# Designing a minibinder against a Bacillota arginine repressor

Target sequence: MKAKRHAKILELIQQRPIDTQEELLRSLKEYGYDVTQATVSRDIKELRLIKSLDGSGRYRYTSAKQDMDGISSKFHSLFADAVISIDYAQNILVVKCFAGMANAACAALDSMHWEGVVGTLSGDDTFLIVCRTESHAISLVTELKKLSKK

Starting binder: GRFRRRLRLMVRHVLAFLPDIDPEEEAEVMRLADDSDDPRSVERLFELLLRLINRYLDPGSRAAHRLRAMVRYHAREFRRQQREDRRRRRRR

Here is the predicted structure of the unmutated complex.
């Protein structure tokens, strides 16, 4: 019964953008599953479902397996929305963001696990990335500029 | 217009880190964000987001720290704008 319910959840979130637990619960009940919101919440955790932004700009649940590349894509989208410009000096990147968004962009960067990053420091509109070497910084600038291009 | 878009962007970034948020809490966030013309709703939104960050993320984590910093920045800017609006009205 759990396996059938989980398979239906995965099917439903693929078929249409479901972005709240209440909507997922309602959909499951329509398919004959007698479940509570507590059960749906546990199912979401067990299936490792995440909310991501789809191509139409709507949030939706996606599975971790189906969204292996989408985890990266979610943080790419968050980063792109916040960043104005990226530059570097030696081994330090300077990322300029919209006011109030630097910490959010930095949180997204932290989630992507880049090689050669020693640490980050964020203000309100700018954050710094300290790399081990200038080569790491140049490589990272190149990759992050790809993300900020929509 | 512009303030409403900034609130929605802030909310989007917080919710991205809370995929298993309780549906009643999520609905409240969305309601308060949509009621952005009421300053009390905006203040309630900031308070709720900070509570949710602390409830669903490890409070000592870098992600939680950064999201709280973002929310606190927008709250300070909102309160500054509210003070300026009241001063402009009193000059009349």
């Amino acid at each position: 019964m759990k396996a059938k319910r989980h398979a239906k959840i995965l099917e439903l979130i693929q078929q249409r953008p479901i972005d709240t637990q209440e909507e997922l619960l309602r959909s499951l009940k329509e398919y004959g599953y007698d479940v509570t919101q507590a059960t749906v919440s546990r199912d979401i955790k067990e299936l490792r479902l995440i909310k991501s932004l789809d191509g139409s700009g709507r949030y939706r649940y996606t599975s971790a397996k189906q969204d292996m590349d989408g985890i990266s894509s979610k943080f790419h989208s968050l980063f792109a929305d916040a960043v104005i410009s990226i530059d570097y000096a030696q081994n330090i990147l300077v990322v300029k963001c919209f006011a109030g968004m630097a910490n959010a962009a930095c949180a997204a960067l932290d989630s992507m696990h880049w090689e050669g990053v020693v640490g980050t420091l964020s203000g309100d509109d700018t954050f710094l990335i300290v790399c081990r070497t200038e080569s790491h910084a140049i490589s990272l600038v190149t990759e992050l500029k790809k993300l900020s291009k929509k | 217009g512009r303030f409403r878009r900034r609130l929605r962007l802030m909310v989007r970034h917080v919710l991205a880190f809370l995929p298993d948020i309780d549906p009643e809490e999520e609905a409240e966030v969305m309601r308060l964000a949509d009621d952005s013309d009421d300053p009390r709703s905006v203040e309630r939104l900031f308070e709720l987001l900070l509570r949710l960050i602390n409830r669903y993320l490890d409070p000592g984590s870098r992600a939680a720290h950064r999201l709280r910093a973002m929310v606190r920045y927008h709250a300070r800017e909102f309160r500054r704008q509210q003070r300026e609006d009241r001063r402009r009205r009193r000059r009349r």

All structures and binding outcomes here are computational predictions, not laboratory measurements.

## Mutant 1

Q: The starting binder is the first reference. How does it fare with asparagine in place of Asp20 and glutamate in place of Arg76?

A: It scores about the same, so the reference stays. Asn20 still lies against target Lys45 but loses the salt bridge to it and a backbone hydrogen bond to target Gln21. Glu76 gives up only a glancing contact with target Asp124. These interactions appear dispensable.

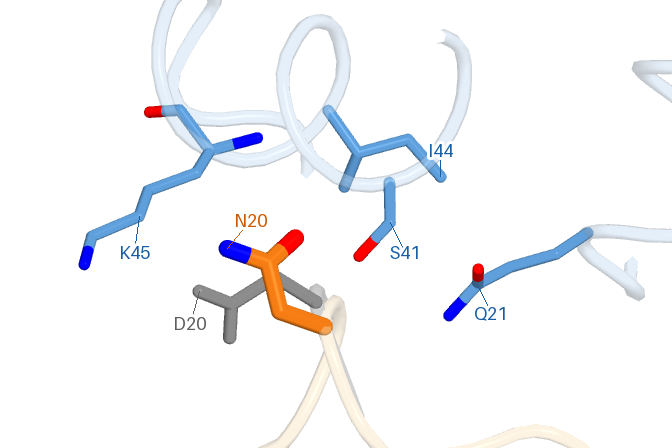
Asparagine in place of Asp20 near target Gln21 and Lys45, with the old side chain gray, the new one orange and target residues blue. Each close-up shows one of several predicted models, with close polar atoms joined by dashes; a bond that most other predictions lack is treated as absent in the text.

## Mutant 2

Q: What happens with aspartate in place of Glu26 and glutamate in place of Arg66?

A: The modelled interface deteriorates sharply, and both changes are dropped. Asp26 loses the salt bridge to target Lys51. Glu66 finds a hydrogen bond to target Ser122 but forfeits one to Thr120 and the salt bridge to Asp110. Placing an acid near that aspartate is a plausible cause, though either change could contribute.

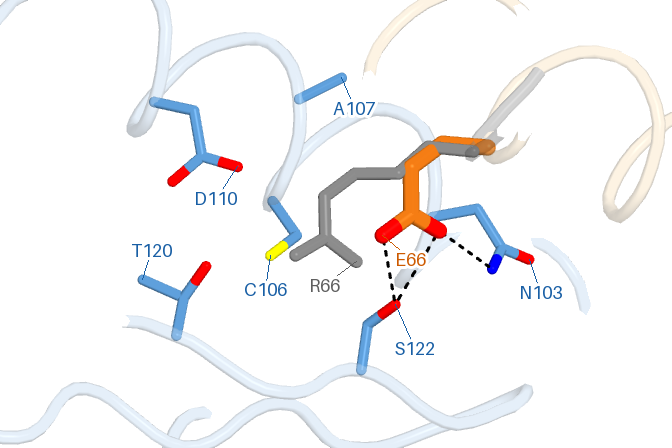
Glutamate in place of Arg66, with target Asn103, Asp110, Thr120 and Ser122.

## Mutant 3

Q: What about asparagine in place of Arg6 and alanine in place of Met70?

A: This mutant scores above the reference and replaces it. Met70 rested on target Met101, whereas Ala70 only grazes Gly100, Asn103 and Ala104. Asn6 likewise makes only light contacts. The binder shifts, bringing its Arg5 onto target Phe98 and its Leu9 onto target Ala82, while its Glu26 loses the bridge to target Lys51. Smaller side chains may let the helices settle better.

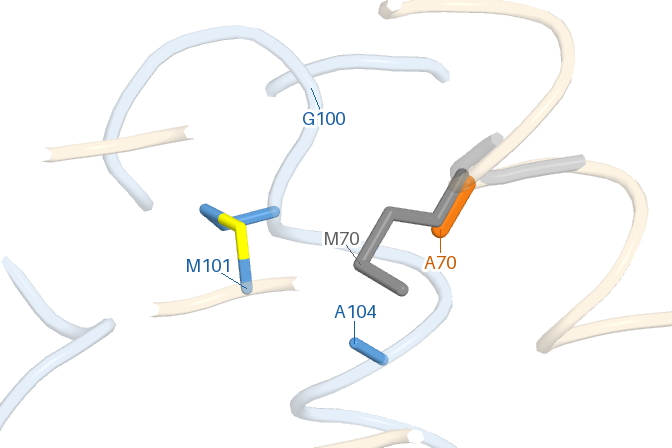
Alanine in place of Met70, beside target Gly100, Met101 and Ala104.

## Mutant 4

Q: How does the binder respond to asparagine in place of Arg62 and glutamine in place of His74?

A: The score is essentially level, and neither change is kept. Position 62 trades a hydrogen bond to target Thr120 for one to Asp110. Position 74 exchanges packing on target Gly100 for a hydrogen bond to the Ala99 backbone. The exchanges seem roughly even.

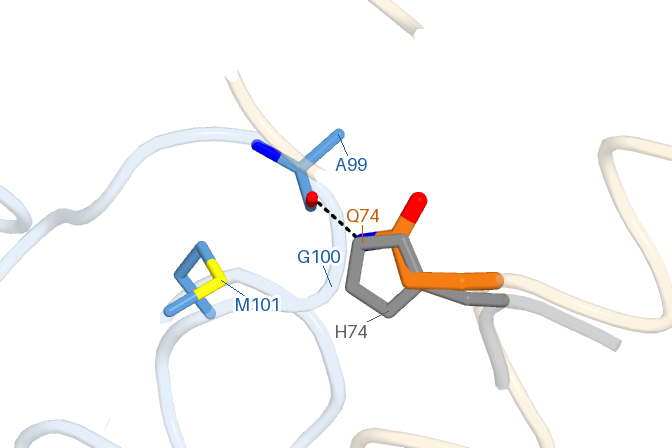
Glutamine in place of His74, near target Ala99, Gly100 and Met101.

## Mutant 5

Q: What follows from glycine in place of Ala16 and isoleucine in place of Ala70?

A: The mutant scores below the reference and is set aside. Gly16 makes a backbone hydrogen bond to target Lys74 but lacks alanine's packing on Lys74 and Phe75. Ile70 presses on target Asn103 and Ala104, and the binder moves, losing its contacts with target Phe98 and Ala82. Added bulk may displace it, or glycine may loosen the first helix.

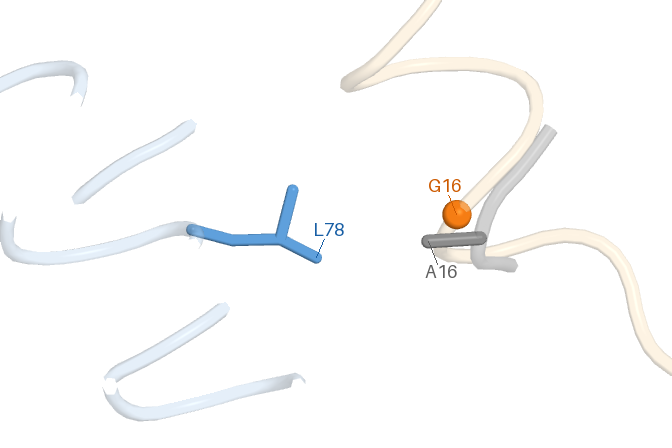
Glycine in place of Ala16 near target Leu78, with the old binder laid onto the new pose.

## Mutant 6

Q: What is the effect of glutamine in place of Arg5 and aspartate in place of Ala69?

A: The modelled interface deteriorates, so the reference stands. Gln5 leaves target Phe98, and Asp69 barely reaches target Asn103, against which alanine sat. Either loss could matter, and another acid may be unwelcome on the helix facing target Asp110 and Asp124.

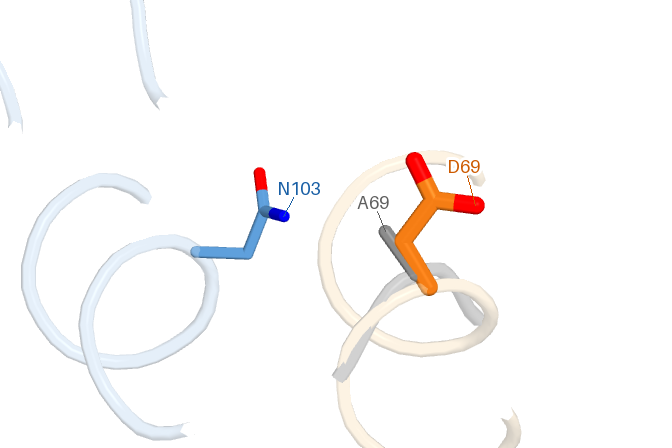
Aspartate in place of Ala69, beside target Asn103.

## Mutant 7

Q: Suppose the binder has leucine in place of Asn6 and methionine in place of Tyr73?

A: It scores below the reference and is discarded. Leu6 packs on target Phe98, but binder Arg5 loses that contact. Tyr73 covered target Ala99, Gly100 and Asp124, while Met73 retains only Asp124. A flat ring probably suits this small-residue loop better than a flexible chain.

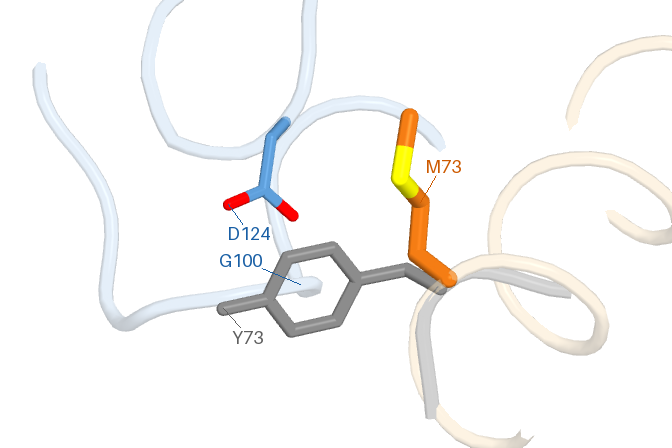
Methionine in place of Tyr73 near target Gly100 and Asp124, with the old binder laid onto the new pose.

## Mutant 8

Q: How do lysine in place of Arg66 and glutamate in place of Arg76 fare?

A: The score hardly moves, leaving the reference as it is. Lys66 loses the hydrogen bonds to target Asn103 and Thr120 but preserves the Asp110 salt bridge and packing on Asn103, Cys106 and Ala107. Glu76 again has no lasting contact. Alongside mutant 2, this suggests that a long, positive side chain matters more at 66 than those hydrogen bonds.

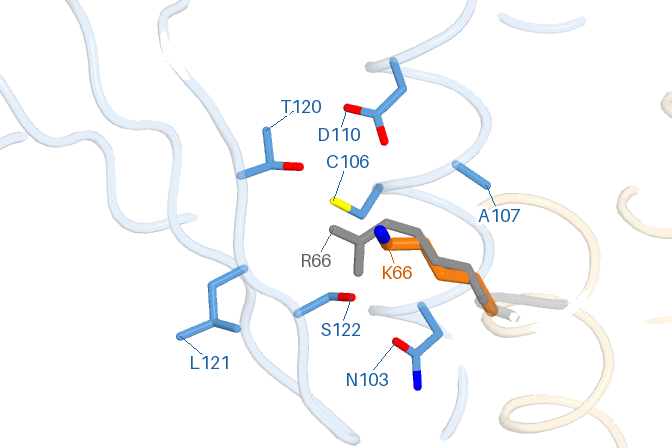
Lysine in place of Arg66, with target Asn103, Cys106, Ala107, Asp110 and Thr120.

## Mutant 9

Q: What comes of arginine in place of Asn6 and tyrosine in place of Leu9?

A: The modelled interface deteriorates, and neither change survives. Arg6 lies on target Met101. Tyr9 reaches target Leu78 and Ala104 but abandons Asp81 and Ala82. Binder His13 also loses its hydrogen bond to target Leu78 and its contact with Met101, so the tyrosine may be crowding its neighbour.

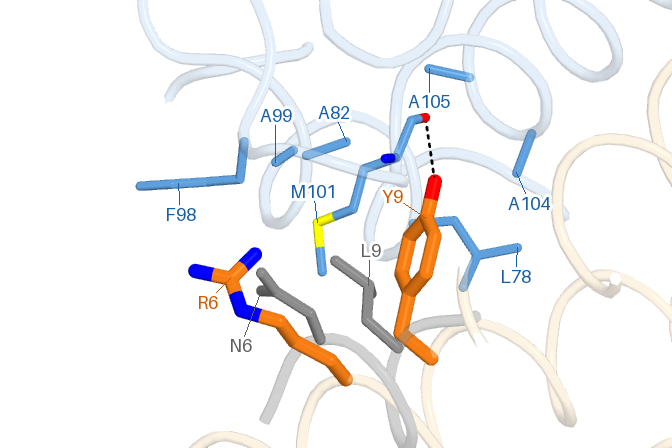
Tyrosine in place of Leu9 and arginine in place of Asn6, with target Leu78, Ala82, Phe98, Met101 and Ala104.

## Mutant 10

Q: What happens with methionine in place of Arg5 and tryptophan in place of His13?

A: The mutant scores on a par with the reference, which is retained. Trp13 gives up histidine's hydrogen bond to the target Leu78 backbone but spreads across a nonpolar pocket including Phe75, Phe79, Ala82, Ala105 and Ala108. Met5 loses target Phe98. Gains and losses may cancel; the extra contacts alone do not explain the tie.

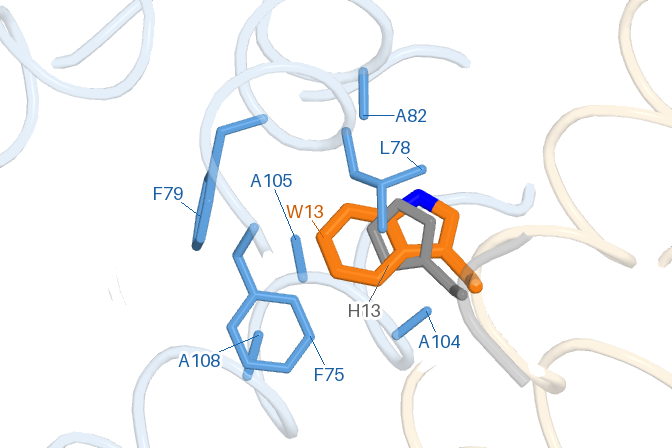
Tryptophan in place of His13, among target Phe75, Leu78, Phe79, Ala82 and Ala108.

## Mutant 11

Q: And with tyrosine in place of Met10 and asparagine in place of Arg62?

A: The score falls far below the reference, and the mutant is rejected. Tyr10 contacts target Ala104 instead of Met101, and Asn62 loses the hydrogen bond to target Thr120. The binder shifts, shedding contacts between its first helix and target Leu78, Ala82 and Phe98. Since mutant 4 tolerates Asn62, the bulky tyrosine is the likelier cause.

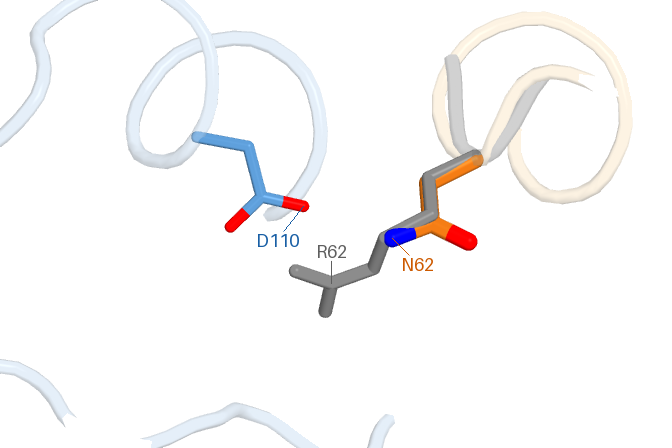
Asparagine in place of Arg62 near target Asp110, with the old binder laid onto the new pose.

## Mutant 12

Q: What results from phenylalanine in place of His13 and asparagine in place of Ala69?

A: The modelled interface improves, making this the new reference. Phe13 sacrifices histidine's hydrogen bond but keeps target Leu78, Met101 and Ala104 and adds Phe75, Ala82, Ala105 and Ala108. Asn69 rests on target Asn103 as alanine did. Filling the nonpolar pocket probably drives the gain, although the changes are not tested separately.

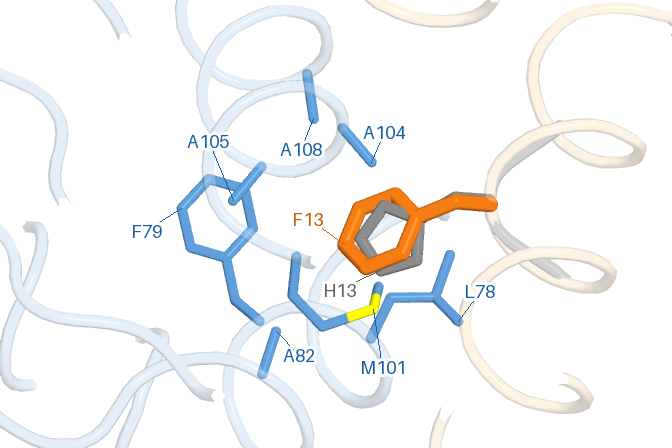
Phenylalanine in place of His13, among target Leu78, Ala82, Met101, Ala104 and Ala108.

## Mutant 13

Q: How does the binder do with valine in place of Phe13 and leucine in place of Arg89?

A: It scores far below the reference and is abandoned. Val13 reaches only target Leu78 and Ala104, and binder Leu67 loses its contact with that alanine. Position 89 has no stable target contact either way, which points to the underfilled pocket. Being hydrophobic is apparently not enough at 13.

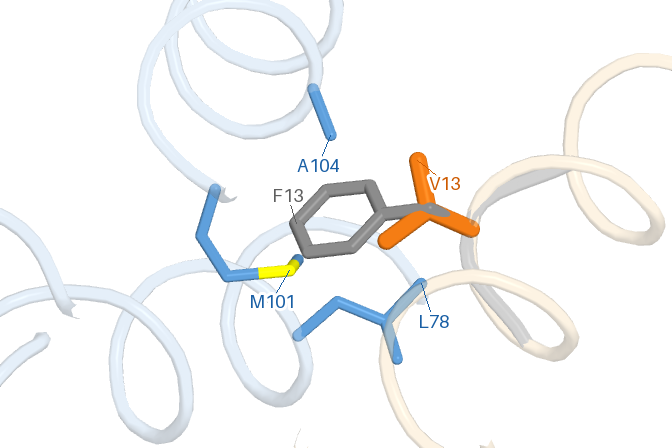
Valine in place of Phe13 near target Leu78, Met101 and Ala104, with the old binder laid onto the new pose.

## Mutant 14

Q: What about glutamine in place of Arg2 and phenylalanine in place of His74?

A: This mutant scores above the reference and takes over. Phe74 gives up a hydrogen bond to the target Gly100 backbone but packs on both Gly100 and Met101. Gln2 just brushes target Phe98, where arginine had no steady contact. A nonpolar ring against methionine is the likelier source of the gain.

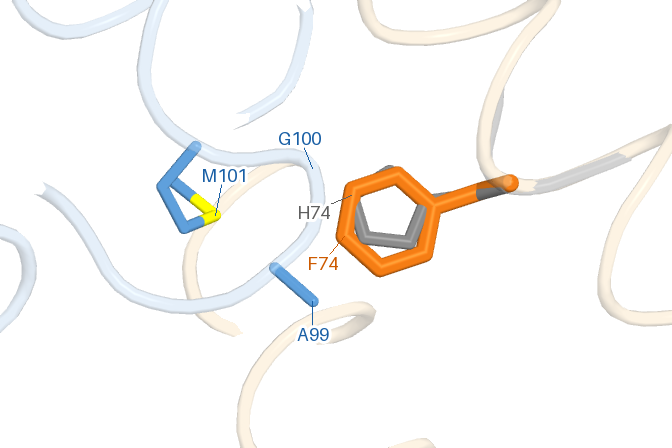
Phenylalanine in place of His74, beside target Ala99, Gly100 and Met101.

## Mutant 15

Q: What is the outcome of threonine in place of Arg62 and glycine in place of Arg89?

A: The modelled interface holds steady, and the reference stays. Thr62 loses the salt bridge to target Asp110, while position 89 remains out of contact. That bridge seems expendable, perhaps because binder Arg66 also pairs with this aspartate.

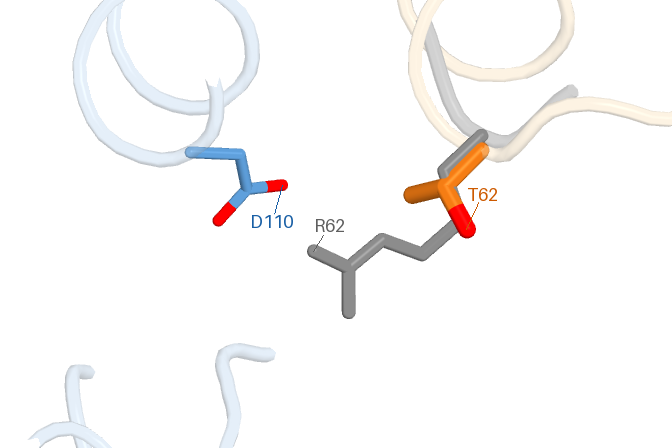
Threonine in place of Arg62, near target Asp110.

## Mutant 16

Q: What do isoleucine in place of Leu9 and glutamate in place of Arg12 do?

A: The modelled interface deteriorates, so both are dropped. Ile9 loses target Leu78 and Ala82, and Glu12 breaks the salt bridge to target Asp81, bringing like charges together. Binder Met10 and Phe13 also lose target Met101. Shape and charge could both contribute.

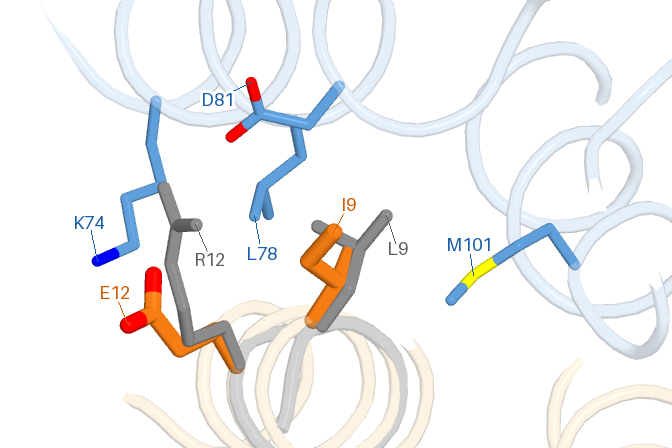
Isoleucine in place of Leu9 and glutamate in place of Arg12 near target Leu78, Asp81 and Met101, with the old binder laid onto the new pose.

## Mutant 17

Q: What happens with asparagine in place of Leu9 and glutamate in place of Arg62?

A: The mutant scores below the reference, which stands. Polar Asn9 keeps target Asp81 and Met101 but loses the nonpolar Leu78 and Ala82. Glu62 cannot form arginine's bridge to target Asp110. Mutant 15 tolerates losing that bridge, so poorer packing at 9 or repulsion at 62 is more plausible.

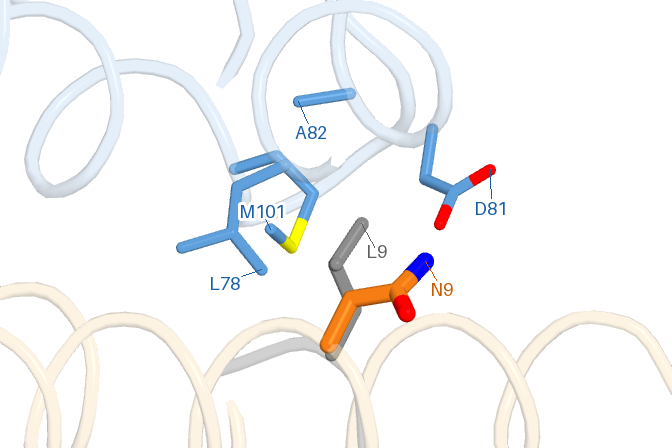
Asparagine in place of Leu9, with target Leu78, Asp81, Ala82 and Met101.

## The final design

Mutant 14 is best overall and scores far above the start, with a confidently predicted interface. It carries Gln2, Asn6, Phe13, Asn69, Ala70 and Phe74.

Final binder: GQFRRNLRLMVRFVLAFLPDIDPEEEAEVMRLADDSDDPRSVERLFELLLRLINRYLDPGSRAAHRLRNAVRYFAREFRRQQREDRRRRRRR

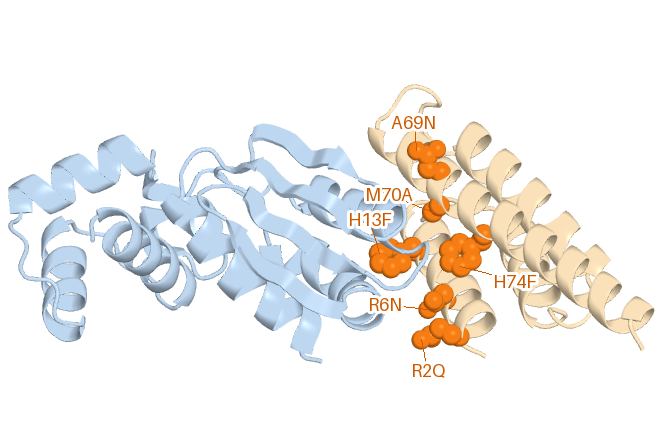
The final complex, with the target pale blue, the binder pale orange and side chains that differ from the start as orange spheres.

## What this target wants

The predictions favor a binder whose first and fourth helices cover the nonpolar patch around target Phe75, Leu78, Ala82, Met101 and Ala104. Phenylalanine at binder position 13 fills its central pocket, flanked by Leu9, Met10, Ala16 and Phe17. Aromatic rings at 73 and 74 suit the target's Ala99 to Met101 loop, with small residues favored at 6 and 70.

Around that core, the models favor arginine at binder position 12 for target Asp81, and arginine or lysine at 66 for target Asp110. Binder positions 62 and 76 are more forgiving.

The predictions argue against acids at 12 or 66, a small residue at 13, tyrosine at 10 and the replacements tried for Leu9. Because every mutant pairs two changes, these preferences for individual positions remain inferences.